Researcher: The target is the signal transduction histidine kinase dimerisation/phosphoacceptor domain-containing protein from Bacteriovoracaceae.

Target sequence: MLNSQNEKDLGTQVLVHDINSSLSALQGALEVIKDEWRSNPELVEKILPLTLEKINQLHLQLNNYRNFQHKFPLLKNR

Starting minibinder: MSEEVKESARREIEEFLRRVEGASSEAAKKFAEYLRKKYTKEEILEVARELIMEEEDVDAGFLLVFIIAYLKQ

A model of the two together, with the target as the first chain:
Amino acid sequence: MLNSQNEKDLGTQVLVHDINSSLSALQGALEVIKDEWRSNPELVEKILPLTLEKINQLHLQLNNYRNFQHKFPLLKNR
Amino acid sequence: MSEEVKESARREIEEFLRRVEGASSEAAKKFAEYLRKKYTKEEILEVARELIMEEEDVDAGFLLVFIIAYLKQ
């Protein structure tokens, strides 16, 4: 019982951790953009593509999680 | 900022970017704290802004973003 509940909790915790880590990175980038867009537009032009690529990486992570859930029905019961 | 200080800081940051796997905000924060023992905030920010303009790797770019954000707050 405990191991089964831990497995479901760990899968969710890993997903939440990955999302929070990506959100932290995006928040950091947006804070730099907010502070620098008037004084250093070249920096903002550099950071924006990095931000978009991070969003793309997050989409891939979520798609991998969705595909993992599909392949392993045990995790579908959450 | 002298060119000697700038080159020293740049070398240390470039080594950090090569050493760290992934875009760890905790590693970047600890490294920024280490750099502040040797360099002023303004010196680090100037070099980090220059390096981010050259950086093509997403994870390394975000390590630089974290350094900049941490020092500006």

Modeller: All the structures here are computed, so every effect on binding is a prediction, not a measurement.

Researcher: What is the verdict on D to T at binder position 57?

Modeller: Neutral, by prediction. D57 sits in a loop and makes no lasting contact with the target, and threonine only grazes the target's L50. The starting design remains the parent, the design each mutant is built on and compared with.

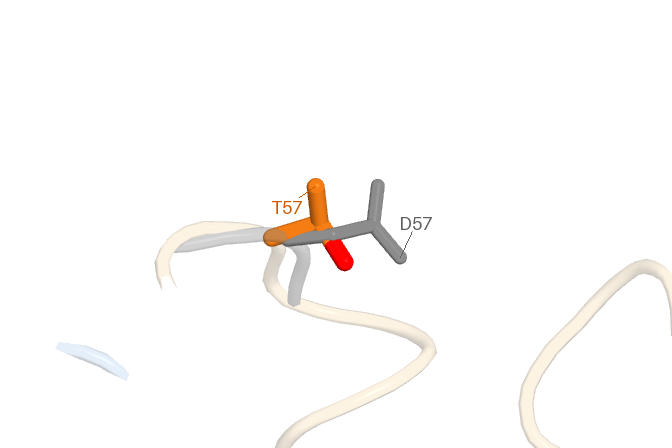
D to T at position 57, with no target residue near enough to draw; close-ups show old side chains in gray, new ones in orange and target residues in blue. Throughout, dashed lines are the polar contacts of just the one model drawn; the discussion ignores those that don't recur across predictions.

Researcher: Characterise a mutant with I to A at position 52, M to F at 53 and F to R at 66.

Modeller: Very unfavourable: predicted binding suffers badly, and the parent stays. In the binder's third helix, I52 lies against the target's L43, I47 and L50, and M53 against E42, L43 and K46. F66, in the fourth helix, covers target S24 and A25. The mutant has no reliable bound model. Lost hydrophobic contact is a plausible cause, but no single replacement can be blamed.

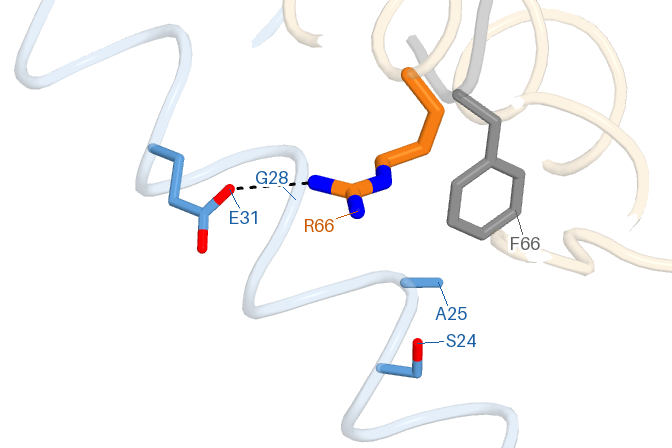
F to R at position 66, with target S24, A25, G28 and E31.

Researcher: Could F to W at position 62 cost the binder some of its grip?

Modeller: No, the predicted grip tightens. F62, in the fourth helix, nestles among the target's A25, L50, T51 and K54. Tryptophan keeps those partners and reaches A29, probably because its larger ring better fills the space beside the small alanines. That apparently outweighs contacts lost by binder R49, V65 and F66 with target L43, G28 and S24, respectively. This mutant becomes the parent.

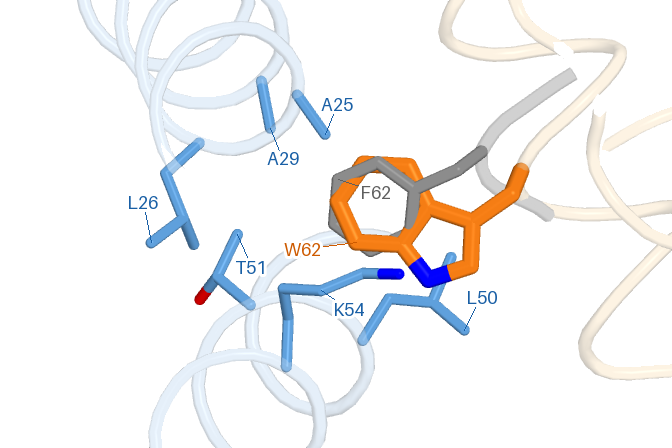
F to W at position 62, with target A25, L26, A29, L50, T51 and K54.

Researcher: Is binding lost with V to F at position 65?

Modeller: Yes, predicted binding declines steeply. V65 sits a helical turn from W62 and touches the target's A29 and I47. With phenylalanine, no dependable complex emerges. A rigid ring may be too bulky where the helices lie this close. The parent keeps valine.

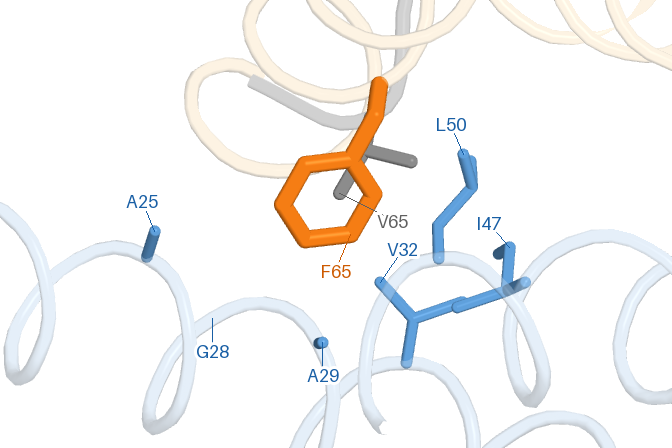
V to F at position 65, with target A25, G28, A29, V32, I47 and L50.

Researcher: What is the verdict on M to Y at position 53, V to I at 65 and A to Y at 69?

Modeller: Neutral in the prediction. M53 touches target E42 and K46 in this parent, whereas tyrosine meets E42 and L43 and hydrogen-bonds to the L43 backbone. Isoleucine at 65 adds target L50 to A29 and I47. At 69, in the fourth helix, tyrosine extends alanine's contact with target G28 to E31 and V32. The extra contacts bring no net benefit, though individual effects could cancel. None of these replacements is kept.

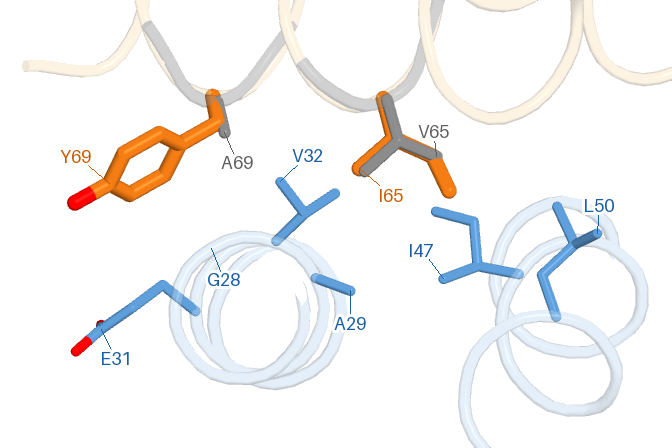
V to I at position 65 and A to Y at 69, with target G28, A29, E31, V32, I47 and L50.

Researcher: How would you characterise M to P at position 53?

Modeller: Strongly unfavourable: modelled binding falls a long way. Proline keeps methionine's contact with target E42 but loses K46, which binder I52 picks up. Proline also lacks the backbone NH needed for helical hydrogen bonding, so it may distort the third helix. Methionine stays.

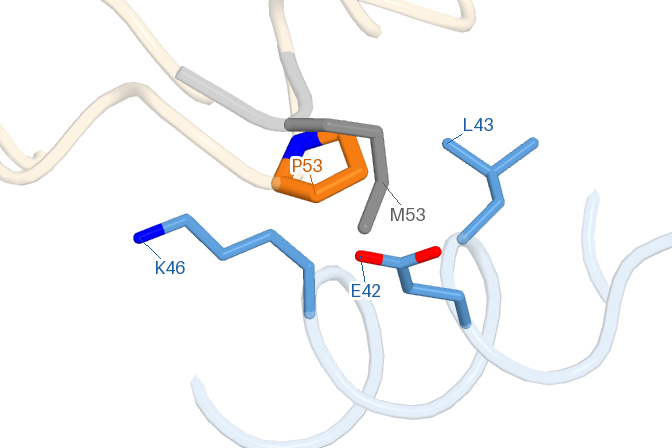
M to P at position 53, with target E42, L43 and K46.

Researcher: Could W to Y at position 62 weaken the binder's hold?

Modeller: Yes, the predicted hold loosens drastically. Tryptophan's fit among target A25, A29, L50, T51 and K54 gives way to an uncertain binding mode. Smaller size alone is an unlikely reason, since phenylalanine is accommodated here. Tyrosine's hydroxyl may be buried without a hydrogen-bond partner. The parent retains W62.

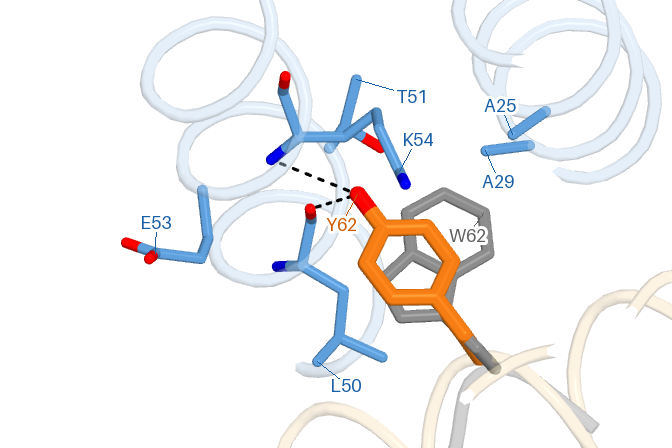
W to Y at position 62, with target A25, A29, L50, T51, E53 and K54.

Researcher: Is binding lost with I to L at position 52?

Modeller: No, it is predicted to improve. Isoleucine touches the target's L43 and I47, and leucine adds K46, while binder R49 regains L43. The isomers are the same size, but leucine branches farther from the backbone, which may suit both this surface and the binder's helix. This mutant is the new parent.

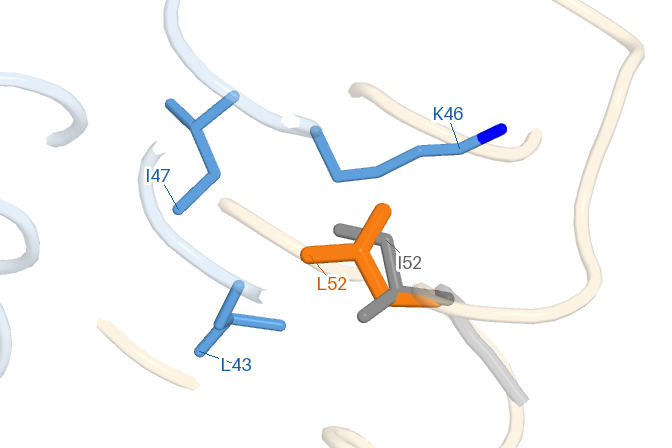
I to L at position 52, with target L43, K46 and I47.

Researcher: Your verdict on L to V at position 52, M to N at 53 and E to K at 56?

Modeller: Detrimental, the prediction says. Valine keeps only target L43, giving up K46 and I47. Asparagine keeps E42 but loses methionine's contact with L43. In the loop, E56 skims target K46, while lysine finds no stable partner. Binder K72 gains a salt bridge to target D35, but the shorter side chains probably leave too much hydrophobic surface uncovered. Their separate effects are unknown, and the parent stands.

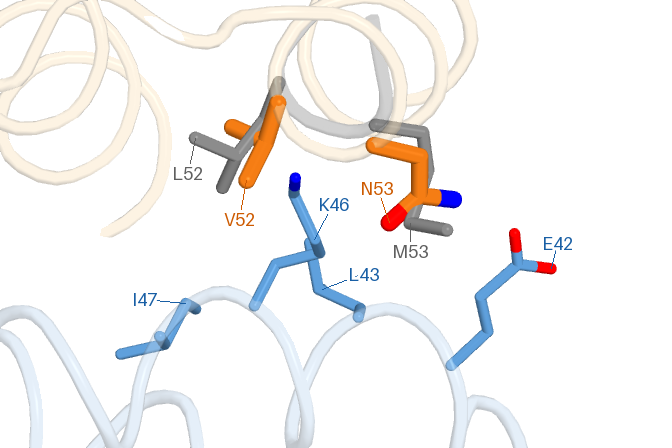
L to V at position 52 and M to N at 53, with target E42, L43, K46 and I47.

Researcher: Characterise the effect of Q to R at position 73.

Modeller: Neutral: predicted binding is essentially unaltered. Glutamine at the binder's C-terminus just brushes target E31, and arginine forms a salt bridge with it. An exposed charge pair on a chain end may gain little over contact with water. The replacement is not kept.

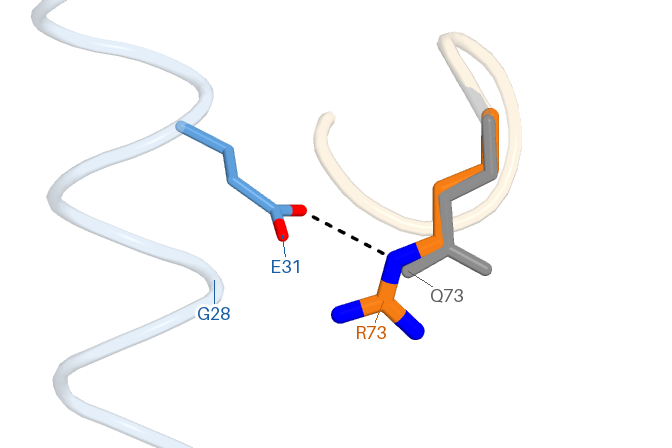
Q to R at position 73, with target G28 and E31.

Researcher: Could R to K at position 49, V to I at 65 and F to R at 66 cost the binder any grip?

Modeller: No, the modelled grip tightens, and all three pass into the parent. Lysine at 49, in the third helix, preserves arginine's salt bridge to target E36 and its contact with L43. Isoleucine at 65 meets target A29 and I47, as valine does. Arginine at 66 keeps phenylalanine's contact with target A25 and adds hydrogen bonds to the side chain and backbone of S21. Binder M53 also regains target K46, and K72 bridges to D35.

Researcher: Isn't arginine at 66 also in the mutant with A52 and F53?

Modeller: Yes, so it is evidently tolerated in some settings. Its polar tip suits a serine, but the predicted gain belongs to the combination.

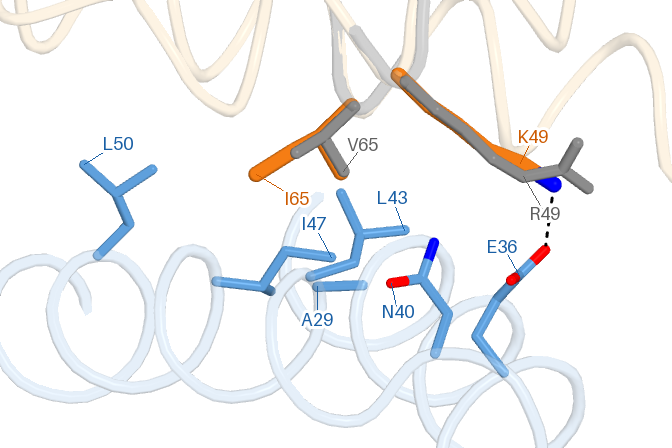
V to I at position 65 and R to K at 49, with target A29, E36, N40, L43, I47 and L50.

Researcher: Is binding lost with V to K at position 58?

Modeller: No, it is preserved in the model. Valine, early in the fourth helix, rests against target L50 and E53. Lysine's hydrocarbon stem does the same, and its charged tip pairs with E53. The salt bridge brings no clear advantage, so valine stays.

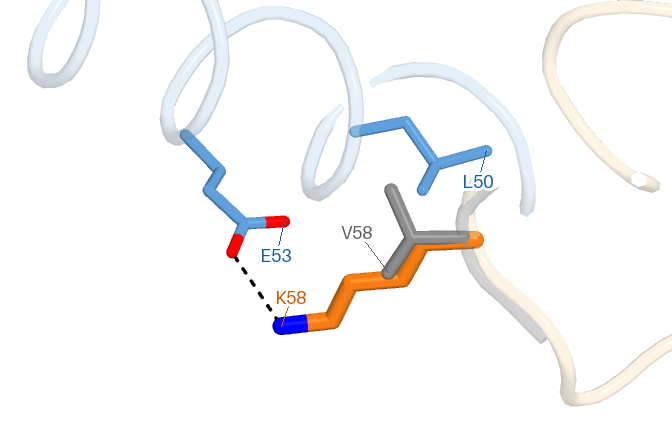
V to K at position 58, with target L50 and E53.

Researcher: And the verdict on E to D at position 55?

Modeller: Neutral, as computed. This loop residue hydrogen-bonds to target K46 through its backbone, which aspartate does equally. Binder L52 gains a backbone bond to K46 too, while K49 lies less closely against target E36 and V58 loses E53. The parent is unchanged.

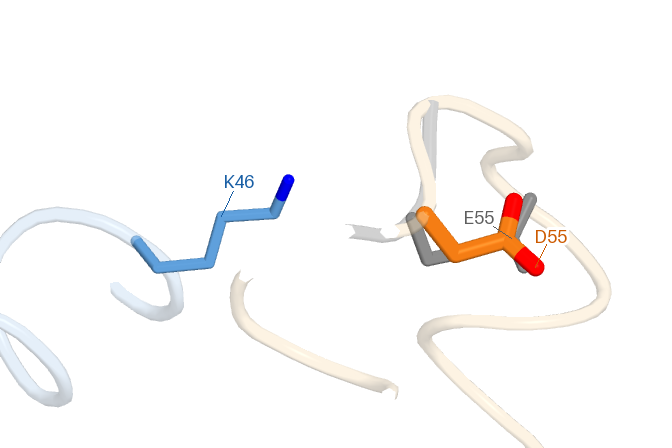
E to D at position 55, with target K46.

Researcher: How does A to S at position 69 affect binding?

Modeller: Predicted binding is about the same. Both small residues sit against the target's G28, where the absence of a side chain allows a close approach. Serine's hydroxyl adds no new contact, and alanine is retained.

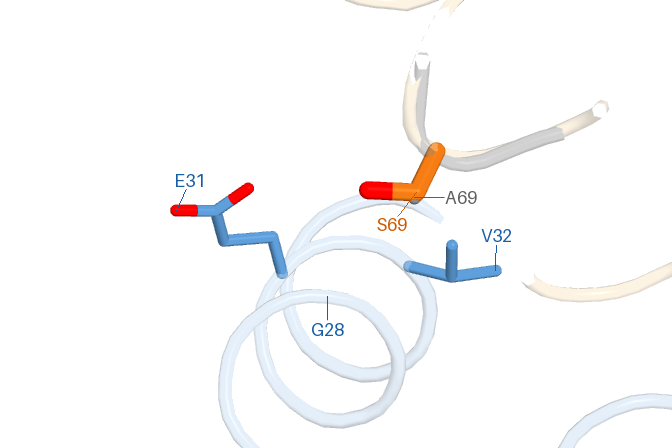
A to S at position 69, with target G28, E31 and V32.

Researcher: Could K to R at position 29, K to R at 49 and I to M at 68 loosen the grip?

Modeller: No, the predicted grip stays much as before. Position 29, in the second helix, engages the target with neither residue. Arginine at 49 keeps target L43 and the E36 salt bridge, and methionine at 68 covers target V32 as isoleucine does. Binder K72 gains V32, while M53 loses K46. Each replacement preserves charge or hydrophobicity, which may explain the tolerance. The parent stays.

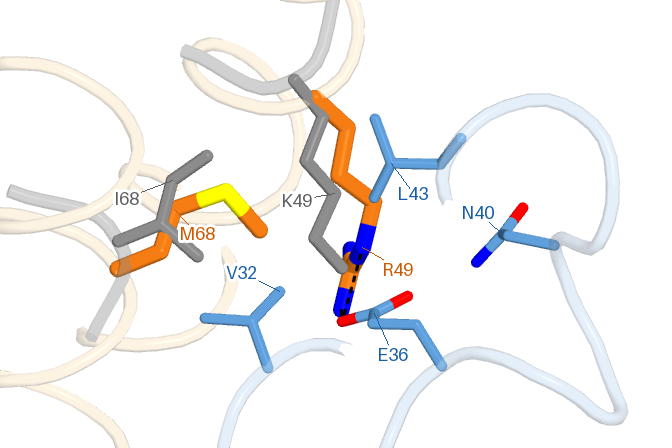
K to R at position 49 and I to M at 68, with target V32, E36, N40 and L43.

Researcher: Does binding decline with R to N at position 66?

Modeller: No, it is predicted to hold. Asparagine loses arginine's hydrogen bonds to target S21 and only glances off A25. Binder I65 gains target L50, while K49 and V58 ease away from E36 and E53. The S21 bonds therefore look dispensable, which cautions against crediting them with the earlier gain. R66 remains in the parent.

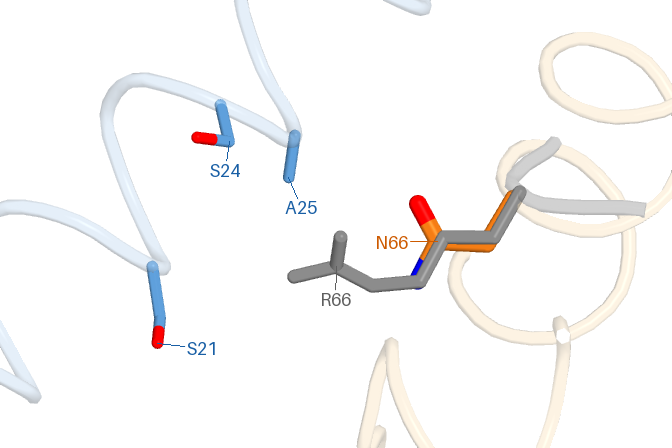
R to N at position 66, with target S21, S24 and A25.

Researcher: What is the verdict on M to G at position 53?

Modeller: Detrimental, by prediction. Methionine spans target E42, L43 and K46, whereas glycine scarcely reaches L43 and K46. Binder V58 also loses target E53. Removing the side chain probably sacrifices hydrophobic cover, and glycine may make the helix less stable. M53 stays.

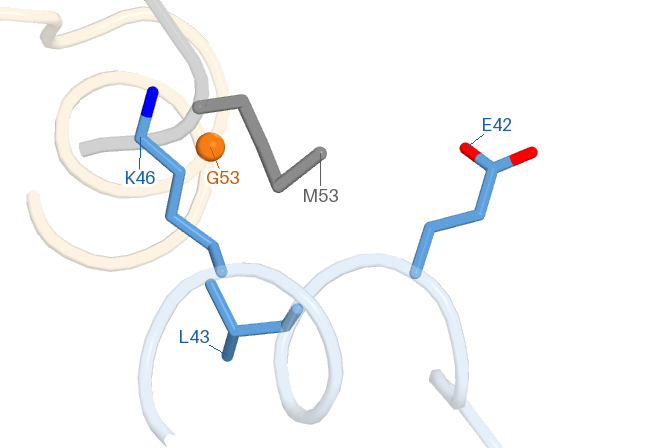
M to G at position 53, with target E42, L43 and K46.

Researcher: Characterise E to T at position 55.

Modeller: Neutral: modelled binding hardly changes. Threonine keeps the backbone hydrogen bond to target K46, so the negative charge seems unnecessary. Binder M53 gains its own backbone bond to K46, and V58 loses target E53. The parent keeps glutamate.

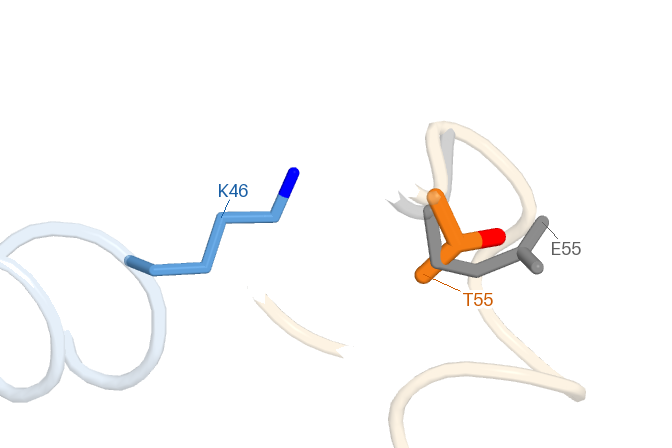
E to T at position 55, with target K46.

Researcher: Which design is best overall?

Modeller: The one carrying R to K at position 49, I to L at 52, F to W at 62, V to I at 65 and F to R at 66. It is predicted to bind far better than the starting design, with a confidently modelled interface.

Final sequence: MSEEVKESARREIEEFLRRVEGASSEAAKKFAEYLRKKYTKEEILEVAKELLMEEEDVDAGWLLIRIIAYLKQ

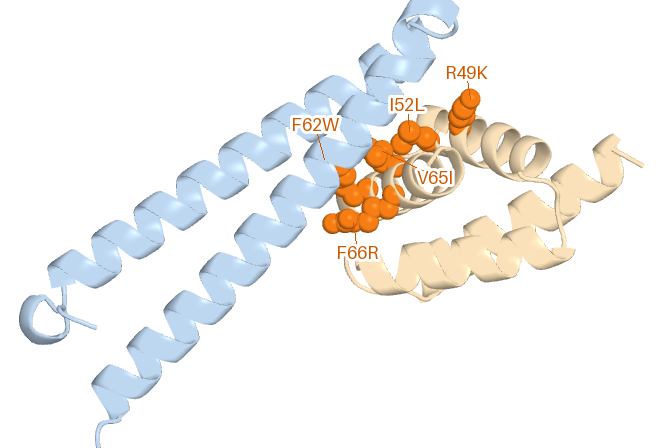
The final complex, with the target in pale blue, the binder in pale orange and side chains that differ from the start as orange spheres.

Researcher: What does this target want from a binder?

Modeller: The predictions favour a well-fitted hydrophobic centre on the binder's third and fourth helices. That means tryptophan at 62, among target A25, A29, L50, T51 and K54, and leucine at 52, against L43, K46 and I47. Position 53 suits a substantial side chain such as methionine over target E42, L43 and K46. Valine or isoleucine fits at 65, beside target A29 and I47, and isoleucine or methionine at 68, over V32.

Around that centre, the models place positive residues at 49 and 72 near target E36, with K72 also reaching D35, and the backbone of 55 against K46. Positions 55, 57, 58, 66, 69 and 73 tolerate variation, and added salt bridges at 58 or 73 offer no clear predicted gain. The predictions argue against tyrosine at 62, phenylalanine at 65, proline or glycine at 53 and, less certainly, shortening 52 and 53 together.